The target is a CYTH domain-containing protein from unclassified Acidobacteriota.

Target sequence: MTTSLRAVISAEICAKLKALGYARSNRIRLYGEEYEVVSDPFGKDDGVAVEVTTAKERTPRTLKLPKMILRMVSQSRKAA

Starting nanobody binder, numbered sequentially: EVQLVESGGGLVQPGGSLRLSCAASDYTFRIDVMGWYRQAPGKGREFVAAITYLGSINYADSVKGRFTISRDNSKNTVYLQMNSLRAEDTAVYYCAALIYDGSYKTYWGQGTQVTVSS

All structures and effects on binding here are computed, not measured.

Binder V33 rests against target I69 and M72, and binder Y100 against target Y31. Is complex formation favoured or disfavoured by V33S with Y100S?

Prediction: Strongly disfavoured. No reliable complex emerges, probably because two small, polar serines supply too little hydrophobic surface. The start remains the best design so far, and only swaps that improve on the best are carried forward.

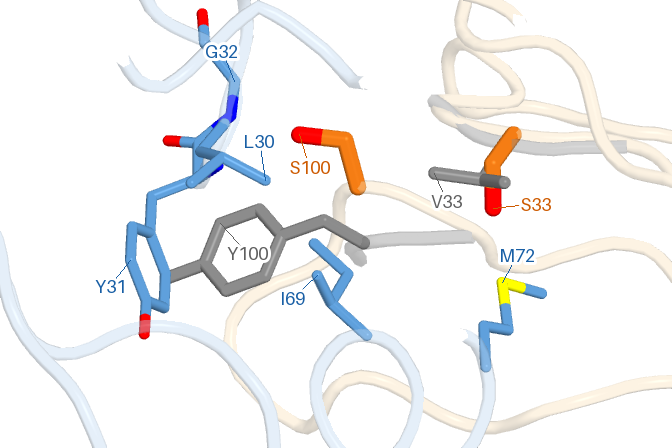
V33S and Y100S overlaid on the earlier pose, with old side chains gray, new ones orange and target residues, including Y31, I69 and M72, blue. Throughout, dashed lines are the polar contacts of just the one model drawn; the text follows the consensus of the predictions, so the two can differ.

Binder I57 grazes target A19 and L20, while binder N58 touches L20 and hydrogen-bonds to the target's M72 backbone. True or false: with I57T and N58T, predicted binding falls below that of the start.

Prediction: False; it stays about level. T57 still only grazes, and T58 keeps L20 without the hydrogen bond, which suggests that bond is dispensable.

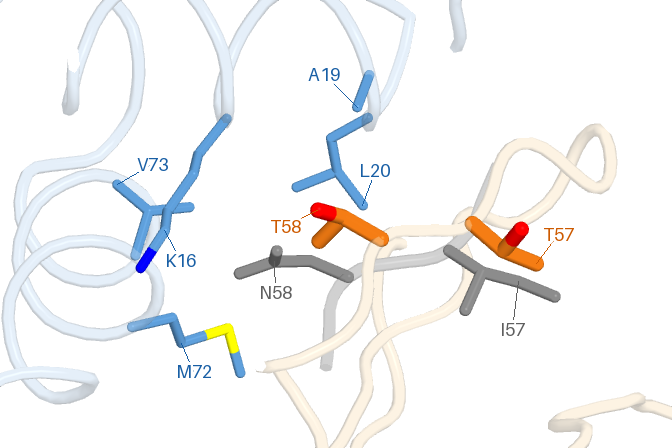
I57T and N58T near target A19, L20 and M72.

Binder L54 lies against target R27 and I28, and binder Y100 against target Y31. Do L54F and Y100W make the binder less effective?

Prediction: No, more effective, and both swaps are kept. F54 also reaches target R29 and E34, while W100 adds target G32 and a hydrogen bond to the Y31 backbone. Larger aromatic side chains plausibly cover this patch better, though neither swap can be credited separately.

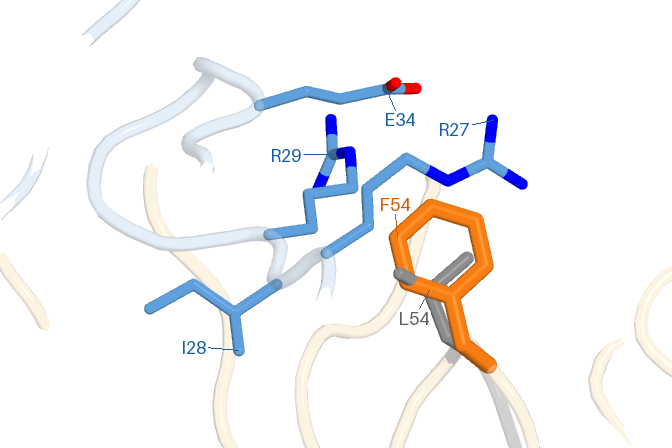
L54F beside target R27, I28, R29 and E34.

Binder D32 forms a salt bridge with target R29, and binder I57 brushes target A19 and L20. Do D32V and I57V favour or disfavour the complex?

Prediction: They disfavour it heavily, leaving no dependable binding arrangement. Valine cannot pair with arginine's charge, so losing D32 is the likelier cause.

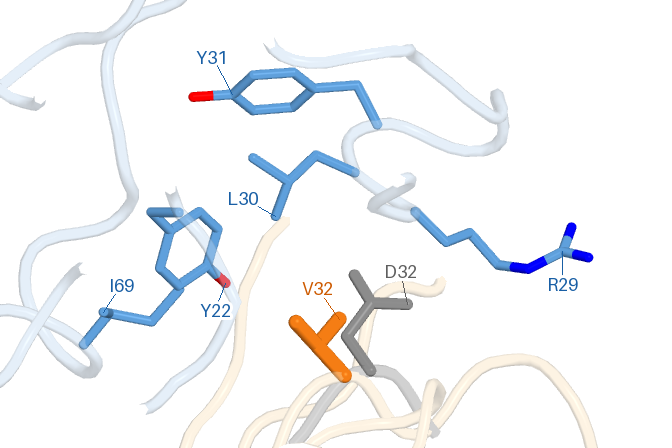
D32V near target R29, L30 and Y31.

Binder D32 pairs with target R29, and binder F54 covers target R27, I28, R29 and E34. True or false: with D32G and F54N, the binder is expected to trail the best design so far.

Prediction: True, by a wide margin. It cannot be placed with confidence, perhaps because R29 loses both its charge partner and an aromatic neighbour.

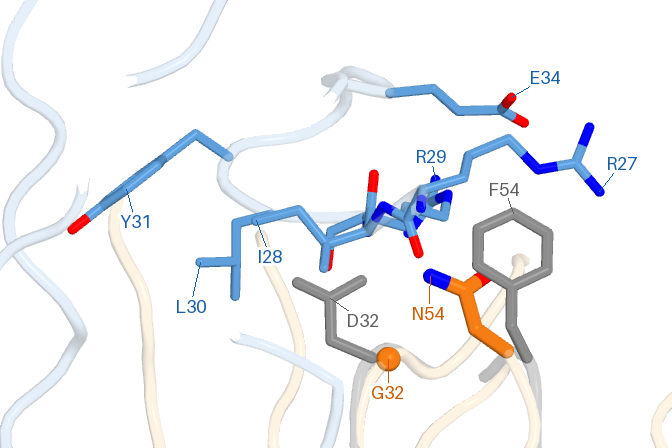
D32G and F54N overlaid on the earlier pose, near target R27, R29 and E34.

Binder T52 contacts target L20, while binder F54 spans target R27 to R29 and E34. Do T52S and F54L render the binder less effective?

Prediction: Yes, far less effective. S52 hardly reaches L20, L54 holds only R27, and binder D32 loses its salt bridge. Shrinking both CDR2 side chains seems to loosen the fit around the target strand.

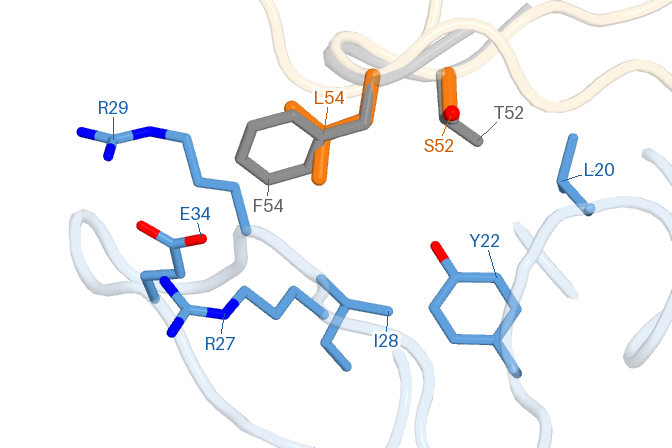
T52S and F54L with target L20, R27 and R29.

Binder S56 sits against target L20, and binder F54 against target R27 to R29 and E34. Is association favoured or disfavoured by F54L with S56N?

Prediction: Disfavoured. N56 adds target G21, but L54 gives up R29 and E34, and binder N58 loses its hydrogen bond to target M72. The lost ring contacts probably outweigh the gain.

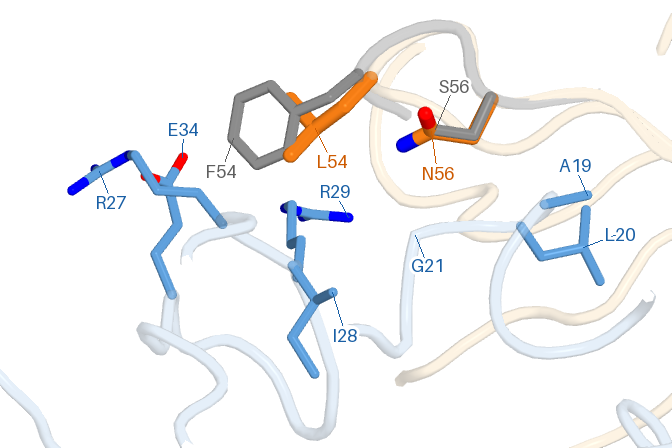
F54L and S56N near target L20, G21, R27 and I28.

Binder R30 touches the like-charged target R29. Binder Y104 contacts target Y31 and P66 and hydrogen-bonds to the Y31 backbone. True or false: R30I with Y104N weakens modelled binding.

Prediction: True, it binds less well. I30 still touches R29, but N104 keeps only packing with Y31. Binder W100 also loses its Y31 hydrogen bond as binder D32 gains one, and framework contacts with target M68 disappear. These losses may exceed any relief from charge repulsion.

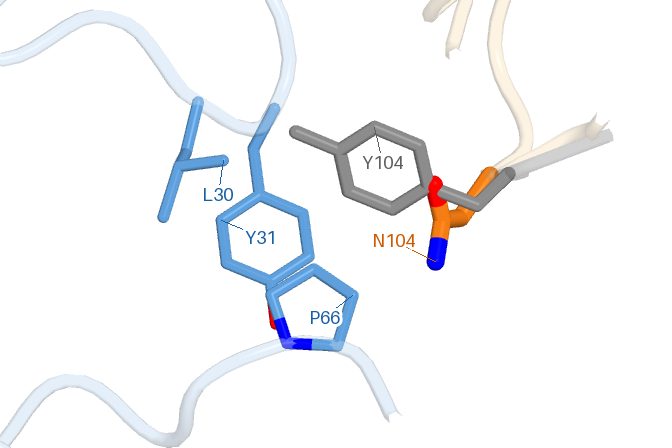
Y104N beside target L30, Y31 and P66.

Binder I57 skims target A19 and L20, and binder T106 meets target M68. Do I57L and T106N leave the binder less effective?

Prediction: Yes, less effective. The new residues make the same contacts, so the cost may be indirect: binder Y37 and W108 leave M68, and binder N58 loses its hydrogen bond to target M72.

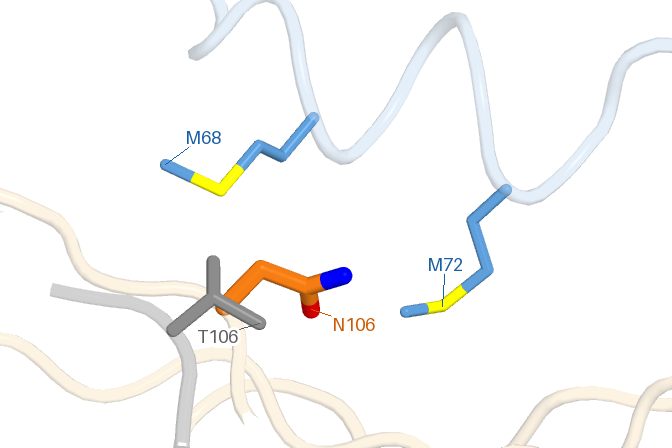
T106N near target M68 and M72.

Binder S56 touches target L20, while binder Y104 lies on target Y31 and P66, hydrogen-bonding to the former. Is complex formation helped or hindered by S56R with Y104L?

Prediction: Neither; it is about unchanged. R56 adds target G21 and a hydrogen bond to target N26. L104 retains the packing, but it and binder W100 lack the Y31 hydrogen bonds, while binder D32 gains one. Gains and losses may cancel.

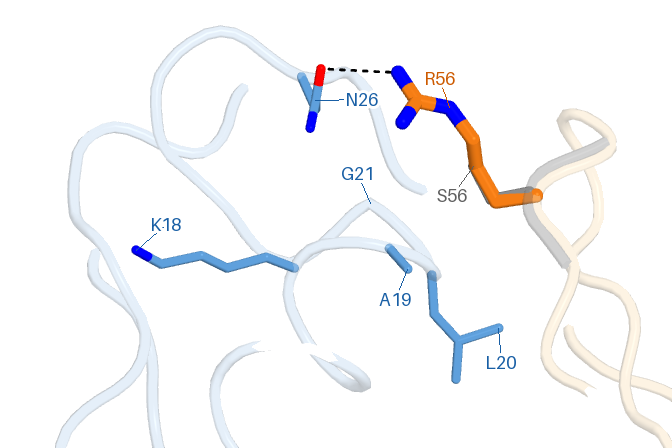
S56R with target L20, G21 and N26.

Binder S56 and Y104 remain in place, against target L20 and target Y31 and P66 respectively. True or false: with S56I and Y104V, the binder is predicted to hold the target less well.

Prediction: True, much less well, and no credible complex results. Both replacements branch close to the backbone and may fit poorly, and valine may be too short to bridge Y31 and P66.

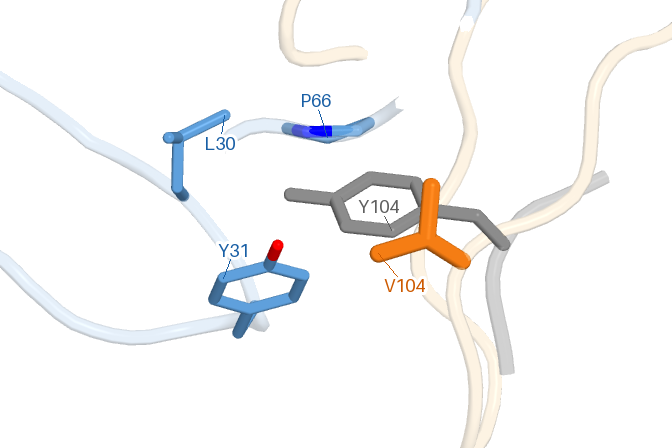
Y104V near target L30, Y31 and P66.

Binder L98, in CDR3, nestles against target P66, M68 and I69. Does L98F render the binder less effective?

Prediction: No, more effective, so F98 joins F54 and W100. The ring contacts M68 and I69. Binder F47 and D61 newly engage target S76, and D61 reaches target R77, although some contacts with target M68 and M72 vanish. The bulkier residue may seat the binder differently along this helix.

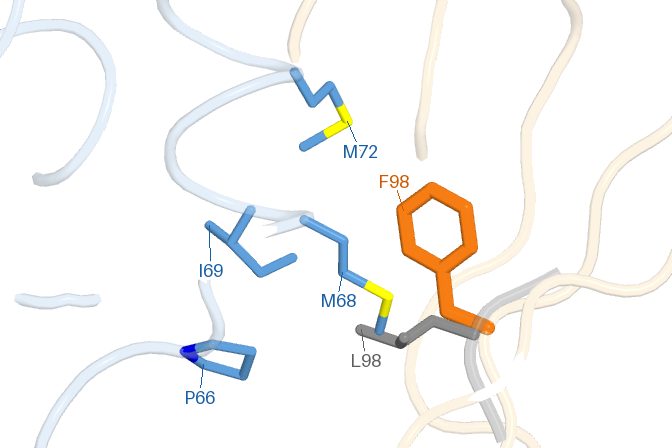
L98F among target P66, M68, I69 and M72.

Binder W100 leans on target Y31 and hydrogen-bonds to its backbone. Does W100L favour or disfavour association?

Prediction: It strongly disfavours it, and the binder's placement becomes uncertain. Leucine has neither a broad ring nor a side-chain hydrogen-bond donor, and this site probably needs at least one.

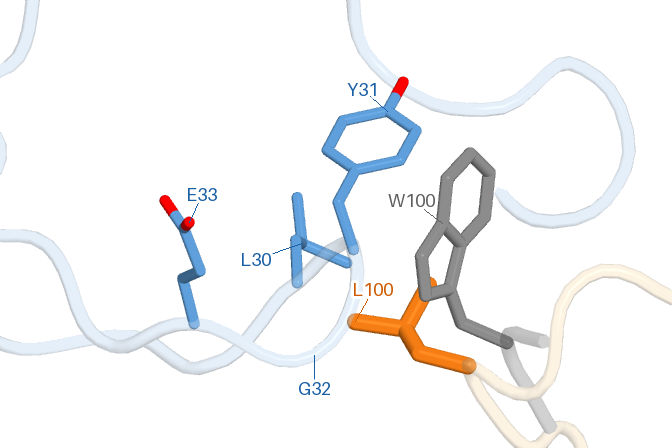
W100L overlaid on the earlier pose, near target Y31 and G32.

Binder F54 still covers target R27, I28, R29 and E34. True or false: with F54L alone, computed binding no longer matches the best design so far.

Prediction: True, it falls far short. L54 keeps just R27 and I28, and the distant binder D61 loses its links to target K16, S76 and R77. This single swap shows phenylalanine's importance, perhaps as a brace for the whole interface.

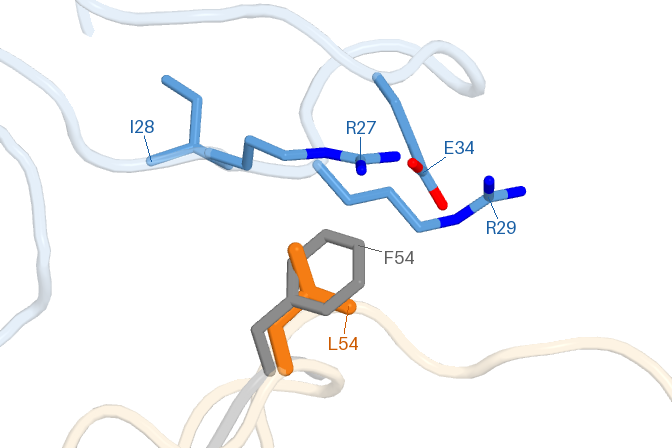
F54L beside target R27, I28, R29 and E34.

Binder N58 touches target L20 and now hydrogen-bonds to target S76, while binder F54 covers the patch around target R29. Do F54L and N58K make the binder less effective?

Prediction: Yes, much less effective, with no trustworthy docking. Lysine fails to compensate for the missing ring and may be repelled by nearby target K16.

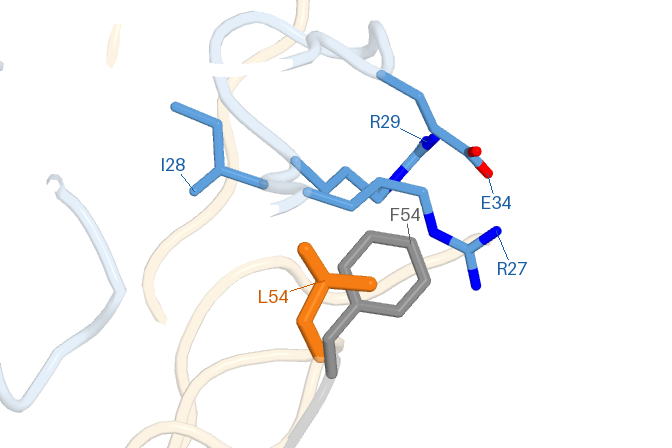
F54L overlaid on the earlier pose, with target R27, I28, R29 and E34.

Binder Y59 makes only glancing contact with target K16 and S76. Is the complex favoured or disfavoured by Y59S?

Prediction: Neither; formation is essentially unaffected, and Y59 stays. Serine is just as marginal a contact, suggesting that the ring contributes little.

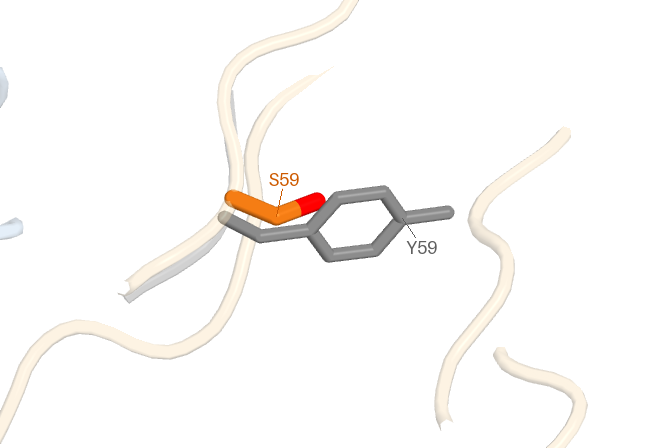
Y59S, with no target residue close enough to draw.

Binder S56 lies against target L20. True or false: with S56D, the binder is expected to bind less well.

Prediction: True, far less well. No convincing complex remains to explain why. A carboxylate may be costly to bury beside leucine and nearby backbone carbonyls.

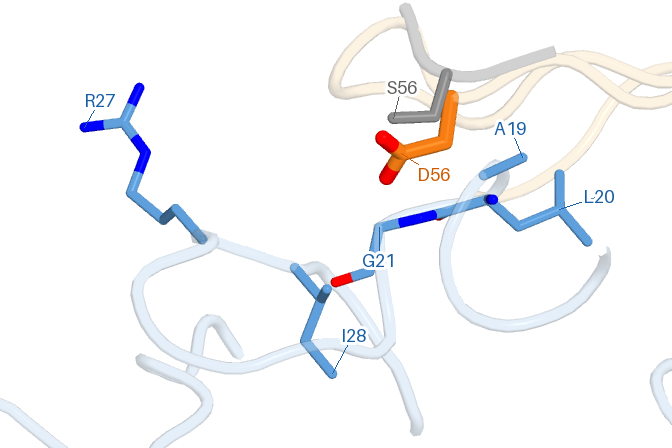
S56D overlaid on the earlier pose, near target A19, L20 and G21.

Binder S56 contacts target L20, and binder T106 now scarcely reaches target M68. Do S56G and T106V render the binder less effective?

Prediction: No, more effective, and both are kept. V106 settles against M68, while G56 only brushes target A19 to G21. The backbones of binder I57 and Y59 gain hydrogen bonds to target A19 and K16 respectively. Glycine may let CDR2 approach more closely, and nonpolar valine should suit methionine, but their separate contributions are unknown.

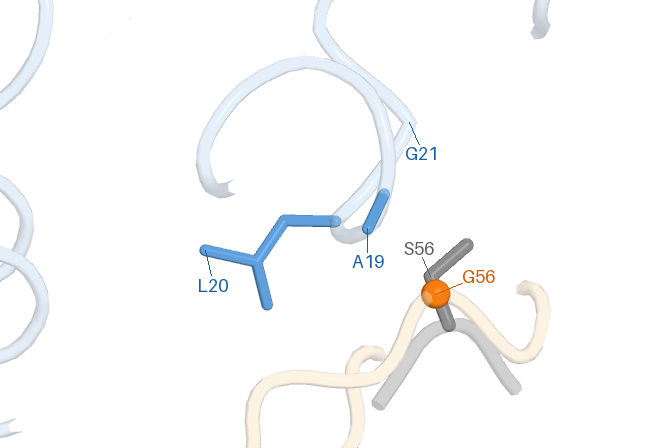
S56G beside target A19, L20 and G21.

The best design overall carries L54F, S56G, L98F, Y100W and T106V, and is predicted to bind far better than the start.

Final sequence: EVQLVESGGGLVQPGGSLRLSCAASDYTFRIDVMGWYRQAPGKGREFVAAITYFGGINYADSVKGRFTISRDNSKNTVYLQMNSLRAEDTAVYYCAAFIWDGSYKVYWGQGTQVTVSS

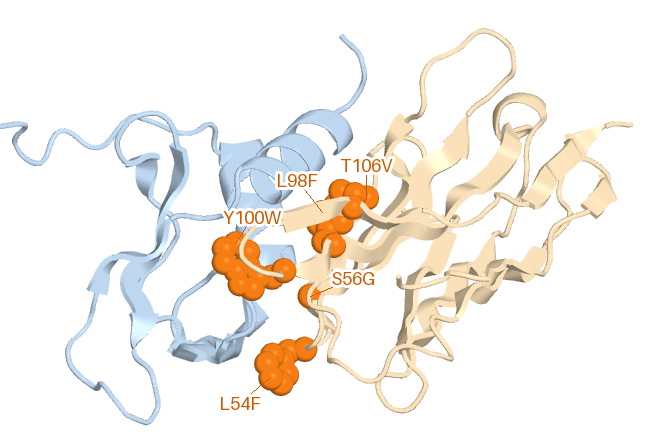
The final complex, with the target pale blue, the binder pale orange and side chains that differ from the start as orange spheres.

The predictions favour a binder with three aromatic anchors: F54 over target R27 to R29 and E34, F98 on target M68 and I69, and W100 on target Y31. Leucine does worse at each. Paired swaps suggest, less directly, keeping acidic D32 opposite target R29, nonpolar V106 on M68, and a side chain at binder 104 large enough to span target Y31 and P66.

At binder 56, glycine belongs to the best predicted combination, although arginine is tolerated alongside Y104L. Binder 57 and 59 appear to contribute mainly through their backbones. The predictions argue against aspartate at 56, against removing the charge at 32, and above all against trading the anchoring rings for smaller side chains.